Antibody Fv mutants against a Burkholderiales translational machinery protein

An aspartate near the end of a helix, within hydrogen-bonding reach of both antibody chains, marked the site on this target, a translational machinery protein from Burkholderiales. All structures and changes in binding described here came from prediction, and none from experiment.

Target sequence, possibly a single domain: MSLNNAVVWLDHVKAHVIHFDKDAAESESLKTHSTHPHPHVKHGDSHASEDDNTRFYNEIAATLKDSQQILVVGPAGEKTAFMKHLTANATAIADKVKAVETVDHPSDSQLLSFARQHFISAGGLQ

Starting Fv, heavy chain (HC) and light chain (LC) variable domains: VH: QVQLVQSGAEVKKPGSSVKVSCKASGGSINEYAVSWVRQAPGQGLEYLGWILDLIEFEKYNEKFKGRVTITADKSTSTAYMELSSLRSEDTAVYYCARGRQFVGLFSGLLGYWGQGTMVTVSS VL: DVVMTQSPLSLPVTLGQPASISCRSSQSLVNQDGETYLYWFQQRPGQSPRRLIYKVSNRASGVPDRFSGSGSGTDFTLKISRVEAEDVGVYYCMQFLDASITFGQGTKLEIK

Computed backbone of the complex, before any changes:
Amino acid sequence: MSLNNAVVWLDHVKAHVIHFDKDAAESESLKTHSTHPHPHVKHGDSHASEDDNTRFYNEIAATLKDSQQILVVGPAGEKTAFMKHLTANATAIADKVKAVETVDHPSDSQLLSFARQHFISAGGLQ
Amino acid sequence: QVQLVQSGAEVKKPGSSVKVSCKASGGSINEYAVSWVRQAPGQGLEYLGWILDLIEFEKYNEKFKGRVTITADKSTSTAYMELSSLRSEDTAVYYCARGRQFVGLFSGLLGYWGQGTMVTVSS
Amino acid sequence: DVVMTQSPLSLPVTLGQPASISCRSSQSLVNQDGETYLYWFQQRPGQSPRRLIYKVSNRASGVPDRFSGSGSGTDFTLKISRVEAEDVGVYYCMQFLDASITFGQGTKLEIK
Repeated sequence: MSLNNAVVWLDHVKAHVIHFDKDAAESESLKTHSTHPHPHVKHGDSHASEDDNTRFYNEIAATLKDSQQILVVGPAGEKTAFMKHLTANATAIADKVKAVETVDHPSDSQLLSFARQHFISAGGLQ
Repeated sequence: QVQLVQSGAEVKKPGSSVKVSCKASGGSINEYAVSWVRQAPGQGLEYLGWILDLIEFEKYNEKFKGRVTITADKSTSTAYMELSSLRSEDTAVYYCARGRQFVGLFSGLLGYWGQGTMVTVSS
Repeated sequence: DVVMTQSPLSLPVTLGQPASISCRSSQSLVNQDGETYLYWFQQRPGQSPRRLIYKVSNRASGVPDRFSGSGSGTDFTLKISRVEAEDVGVYYCMQFLDASITFGQGTKLEIK
């Protein structure tokens, strides 16, 4: 079975990836490696976050390599940072992203329903 | 159908700046790659830069580094290109071009074109 | 920087005959994903450019099927199977690699 559509929800700590069509869905979760800087540490935090974010984003991109249509969502700036990563490092995957939208902490069921409706409205759910 | 309508012709002195607008009608600007391309009289196409406002991404031709700034205003569906420190060799027609929907962010590059804006730089 | 070189720069063609335009890049255009973002544009006299081909061989919407693109790596070709009067203009190839854009210098197609 080829689940050609994907939705990625991500925030600072995790991503939920759902591959789906009109009838079926498969989900998976990915987590960052926790290297959050402590509030009072003045340096290293940006550098450490950048390395962890790159690894995290590469792991997400790997789940999308066979997808034909992708929706990228999330509550804050991580969806934008992920898209910048794809644009620079995985252009063919970025090219299949149909929209980037703000979605606040959905359940997997809500995320899937949102993504299905999005692609139906955009002219086709495969 | 999306139409890109650009601001009118401008005559500028060397050392000044020009800001050309590109308004999308029948569509939006911030969700698509917007590119700026120029064509000097009798010459070919030369890329200036592109942005994708939705993801806060921008890339400029290194030839113009520090002189070109591309922006978008979601509320007016308008993109802008500003070129500073103008020289006579910057005399050209400046085109905006937007990505086409439904074919992907980059497969759709330069799918719609504005009518062009003549910028003349003379002493 | 990727340099795009077109040949010929001037192409006189008899109506109804085929035309072929070559575009060569200074380096492979195959990106990290194994995809190639190579485009062709047409600029009719006095008009804005319009996109003909994207990703080497895909015709843009509204482009007649007499236009076709092919190639790989560093060598690409635009073909017009039967040249019509409205095909007069300048044709440009364009590459998109590493978020950067470069145009070829253009090929002027004329009816002789």

Numbering ran sequentially along each chain. The aspartate, target D95, accepted hydrogen bonds from HC L105, F106 and S107 in CDR-H3, mostly from their backbone, and from LC Y37. CDR-H2 covered target T80, M83, K84, T87 and V100, while the LC lay over target A90, T91 and A92. This Fv was the first working design, and each mutant was compared with the working design it came from.

With LC Y37K, engagement with the target was predicted to be impaired. The CDR-L1 tyrosine had rested against target T91 and D95 and hydrogen-bonded to the latter. Lysine might in principle pair with that aspartate, but the mutant gave no reliable bound structure, suggesting that a flexible positive charge was a poor substitute. It was dropped.

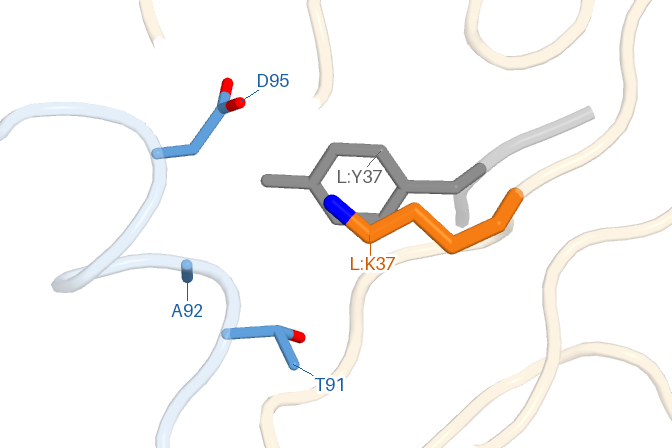
LC Y37K, with the old side chain in gray, the new one in orange, and target T91, A92 and D95 in blue. These views use one predicted model apiece and draw its polar contacts as dashes; the text goes by what most predictions agree on, which may be fewer bonds.

For this binder, HC I55N+L105H+F106L greatly hindered predicted binding and was set aside. HC I55 in CDR-H2 had touched target M83 and V100, HC L105 had held target D95 through its backbone, and HC F106 had spanned target T87, T91, A94 and D95. The new residues could not be placed with confidence. Lost hydrophobic surface was a plausible cause, though no single mutation could be blamed.

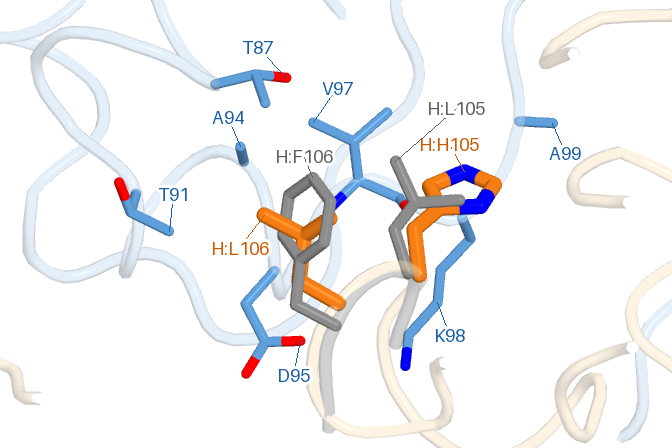
HC L105H+F106L with target T87, T91, A94, D95 and V97 to A99.

Adding LC E35L was expected to make binding weaker, so the glutamate stayed. This CDR-L1 residue had lain against target A92. Leucine might seem a natural partner for alanine, but the mutant complex was too uncertain to interpret, and the old contact did not explain the loss.

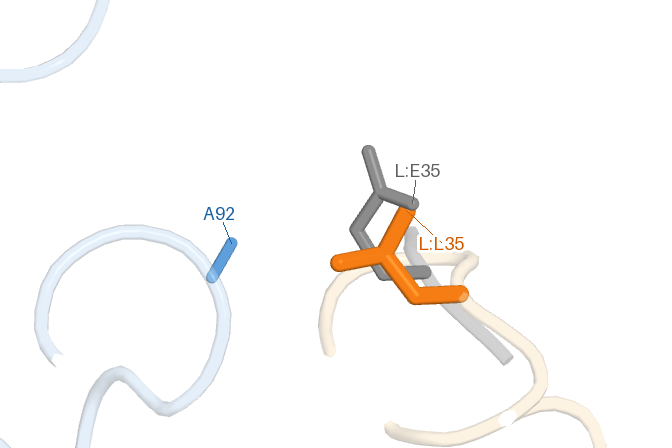
LC E35L beside target A92.

The computed consequence of HC G104Y+F106Q with LC F96T was weakened binding. HC G104 had only grazed target D95 and K98, while HC F106 and LC F96, in CDR-L3, had both pressed on target T91. No dependable model of the new contacts emerged. Trading both rings for polar side chains may have uncovered the threonine, or tyrosine may have strained the loop. None was kept.

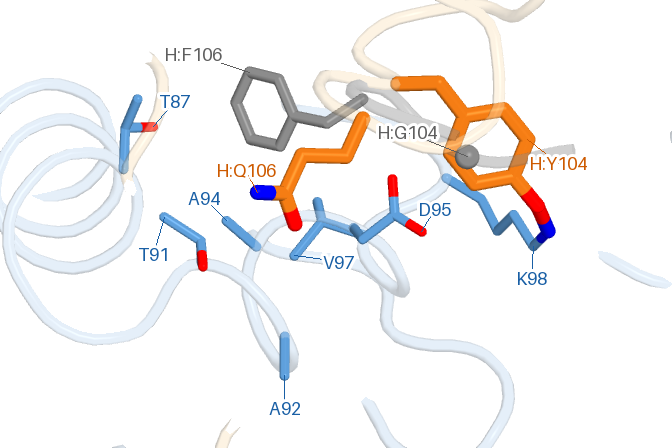
HC G104Y+F106Q with target T87, T91, A92, A94, D95, V97 and K98.

When the binder took on HC L54I, its modelled engagement was essentially preserved. The CDR-H2 leucine had contacted target V100, whereas isoleucine only brushed target T80. That contact with the valine therefore seemed dispensable. With no clear gain, the working design kept leucine.

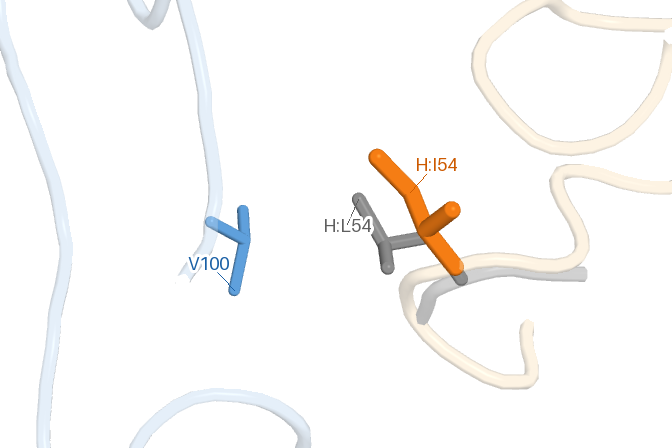
HC L54I and target V100.

HC I55S was predicted to hinder binding and was discarded. Isoleucine had bridged target M83, on a helix, and V100, on a strand. The mutant had no trustworthy bound arrangement, but serine was probably too short and polar to cover this greasy patch, a reading consistent with the earlier mutant that carried asparagine here.

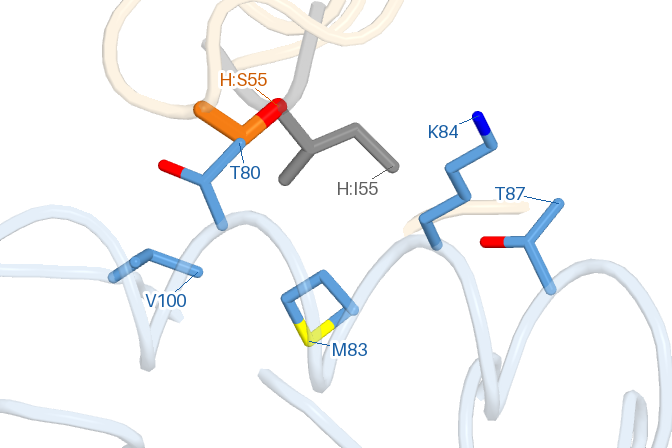
HC I55S among target T80, M83, K84, T87 and V100.

Adding LC D33Y made predicted binding tighter. The CDR-L1 aspartate had touched target A90 and A92 and hydrogen-bonded to the backbone of target T91 and A92. Tyrosine gave up those bonds, kept the alanine contacts and reached target I93, while neighbouring LC Q32 gained a hydrogen bond to the backbone of target N89. A broad ring apparently suited this nonpolar surface better than a carboxylate, which is costly to strip of water. The mutant became the working design.

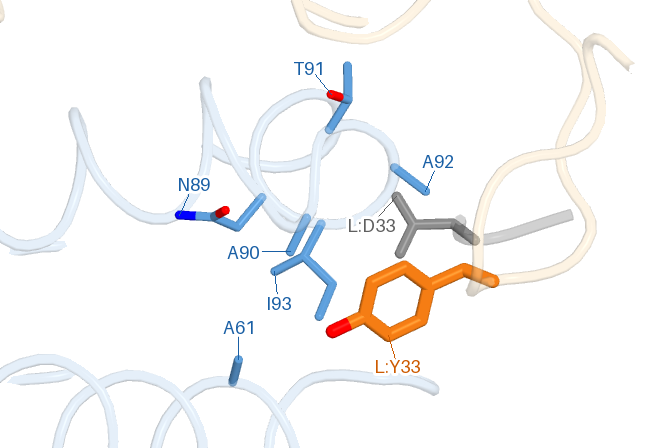
LC D33Y with target A61 and N89 to I93.

The consequence of HC V103I+L105G with LC Q32S was greatly strengthened binding in the prediction. HC V103 had only skimmed target K98, but the longer isoleucine settled against target V100. HC G105 lost the backbone hydrogen bond to target D95, and LC S32 traded the bond to target N89 for a faint touch on A92.

Elsewhere, HC F57 gained target A88, and LC E35 came near the like charge of target D95. HC L54 left target V100, HC F106 left target T87, and HC S107 lost its backbone bond to target D95. New hydrophobic packing and a more pliable CDR-H3 may have outweighed these losses, but the mutations were not tested separately. All three entered the working design.

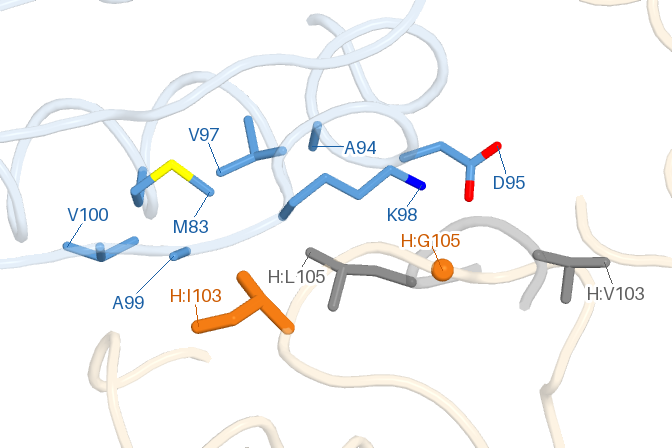
HC V103I+L105G with target M83, A94, D95 and V97 to V100.

With LC Y33I+E35L, engagement was expected to be severely impaired. In the model of the updated working design, LC Y33 lay against target K65, A92, I93 and K96 and hydrogen-bonded to the backbone of target L64, K65 and S67. Isoleucine retained only target A92. LC L35 made no lasting contact, removing the possible repulsion from target D95 but also a salt bridge to target K96. Both the shorter reach and the lost charge pair probably mattered, and the pair was rejected.

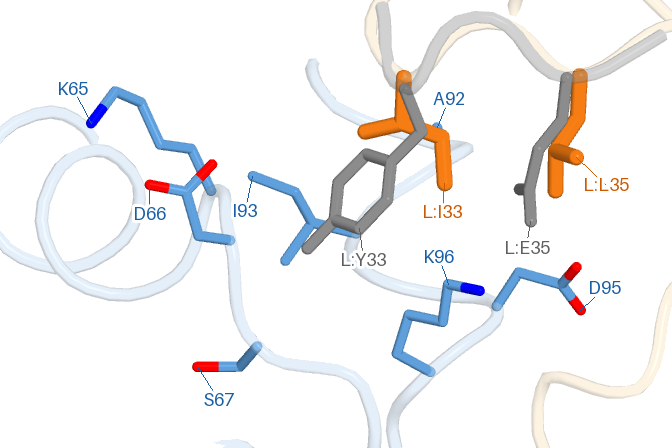
LC Y33I+E35L with target K65 to S67, A92, I93, D95 and K96.

For this binder, HC F57I with LC S32D strongly hindered computed binding. The CDR-H2 phenylalanine had covered target T87 and A88, whereas isoleucine sat on K84 and T87. LC residue 32 moved its marginal contact from target A92 to N89. HC I55 gained target V100, and the backbones of HC E56 and G104 bonded to target K84 and D95 respectively, without making up the difference. The missing ring, the added charge or both could have been responsible. Neither was carried forward.

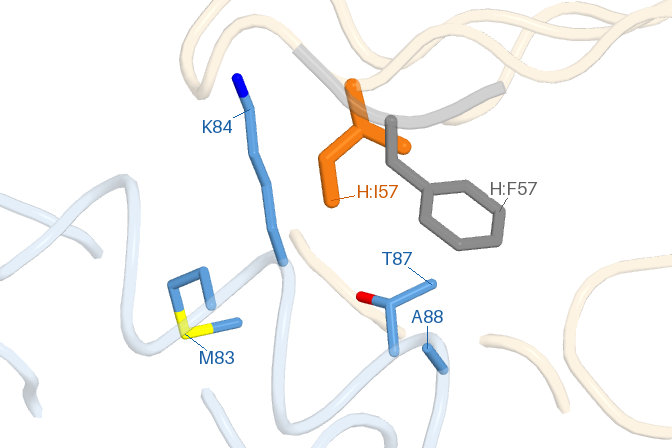
HC F57I with target M83, K84, T87 and A88.

Adding LC S32T was predicted to make binding weaker, so serine stayed. Serine had just reached target A92, and threonine just reached N89. The clearer change was at LC E35, which moved onto target A92 and lost its salt bridge to target K96. The branched side chain may have acted indirectly, by shifting CDR-L1.

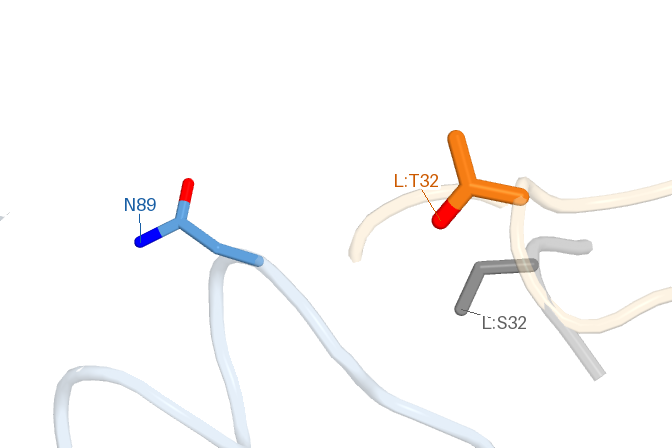
LC S32T near target N89, with the old binder overlaid on the new pose.

The modelled consequence of HC I55W+I103Q+F106I was much weaker binding. HC W55 spread from target M83 to T80 and V100, while HC E56 lost target T80. HC Q103 exchanged packing against target V100 for a bond to its backbone and contact with A99. HC I106 kept the backbone bond to target D95 but lost the ring's packing across target T91, A94 and D95, although HC S107 gained hydrogen bonds to that aspartate. The new polar contacts seemingly could not replace a close nonpolar fit, though each mutation's share was unresolved. The working design stood.

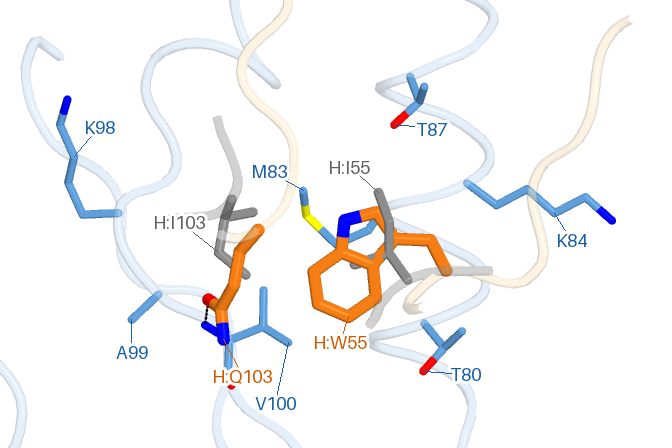
HC I55W+I103Q with target T80, M83, K84, T87 and K98 to V100.

When the binder took on HC F102P+F106W, its predicted engagement was enhanced. HC residue 102 stayed peripheral, grazing target V97 and K98 as phenylalanine and only V97 as proline. HC W106 kept its predecessor's contacts, extended to target T87 and hydrogen-bonded to the backbone of target T91, as an indole NH can and a phenyl ring cannot. HC I103 also gained target V97, the HC G105 backbone bonded to target D95, and LC E35 met target A92. The larger ring offered the more direct explanation, but proline may have helped shape CDR-H3. Both joined the working design.

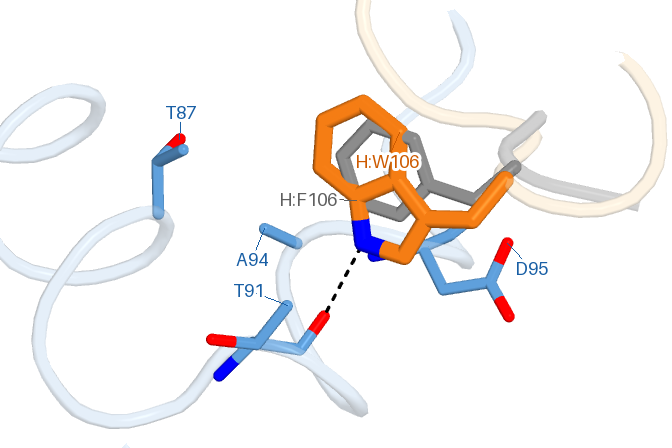
HC F106W with target T87, T91, A94 and D95.

HC E56Q with LC Y37L was computed to be roughly binding-neutral. Glutamine lay against target T80 as glutamate had. LC Y37 had contacted target A92 and hydrogen-bonded to D95, which leucine scarcely reached. The salt bridge from LC K55 to target D95 disappeared, as did the contacts of LC Y33 with target A90 and LC E35 with target A92. In possible compensation, LC N31 met target A92 and LC Y33 bonded to the backbone of target L64 and K65. LC Y37 thus seemed replaceable in this setting, but the pair was not adopted.

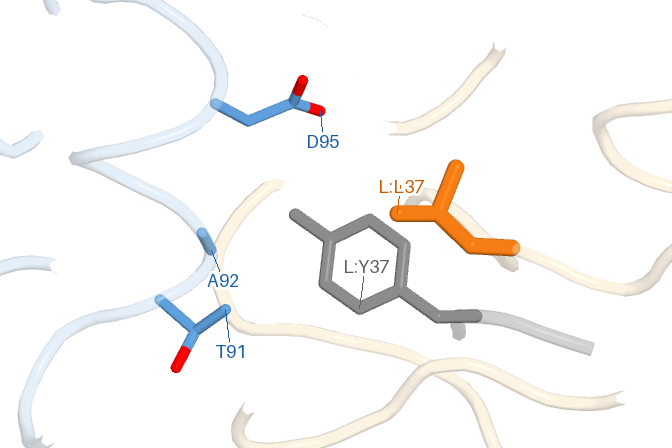
LC Y37L with target T91, A92 and D95.

The best design overall carried HC F102P+V103I+L105G+F106W and LC Q32S+D33Y. It was predicted to bind far better than the start, and its interface was modelled with confidence.

Final sequence: VH: QVQLVQSGAEVKKPGSSVKVSCKASGGSINEYAVSWVRQAPGQGLEYLGWILDLIEFEKYNEKFKGRVTITADKSTSTAYMELSSLRSEDTAVYYCARGRQPIGGWSGLLGYWGQGTMVTVSS VL: DVVMTQSPLSLPVTLGQPASISCRSSQSLVNSYGETYLYWFQQRPGQSPRRLIYKVSNRASGVPDRFSGSGSGTDFTLKISRVEAEDVGVYYCMQFLDASITFGQGTKLEIK

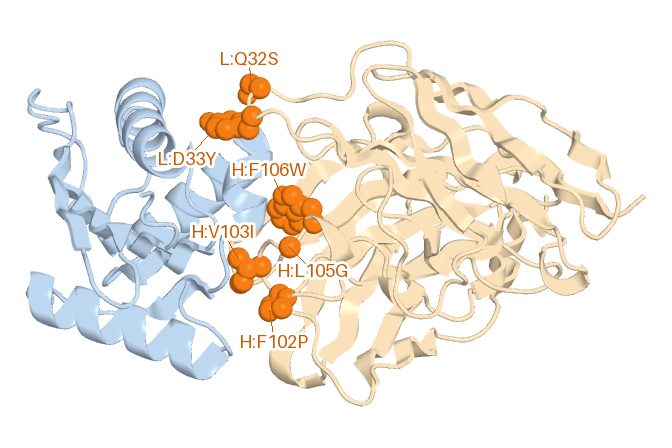
The whole final complex, with the target in pale blue, the binder in pale orange and the side chains that differ from the start as orange spheres.

The predictions favored a binder that surrounded target D95 with polar partners and covered the nonpolar surface on either side. The partners were the backbone of HC G105 and W106 and the side chains of LC Y37 and K55, although the LC contacts appeared less essential. The preferred cover was a large aromatic at HC 106 over target T87, T91 and A94, and tyrosine at LC 33 over target K65, A90, A92 and I93. Isoleucine at HC 103 met target V97 and V100, beside a backbone bond from HC G104 to target V97. HC I55 on target M83, HC W50 and F57 around target T87, and LC F96 on target T91 completed the hydrophobic surface, with serine at LC 32 and glutamate at LC 35 favored at the edge.

The predictions argued against a small polar residue at HC 55, threonine at LC 32, leucine at LC 35 and lysine at LC 37. Every mutant that removed the ring at HC 57, HC 106, LC 33 or LC 96 also fared worse, though always alongside other mutations. Overall they tended to favor well-fitted aromatic and aliphatic side chains over extra hydrogen bonds alone.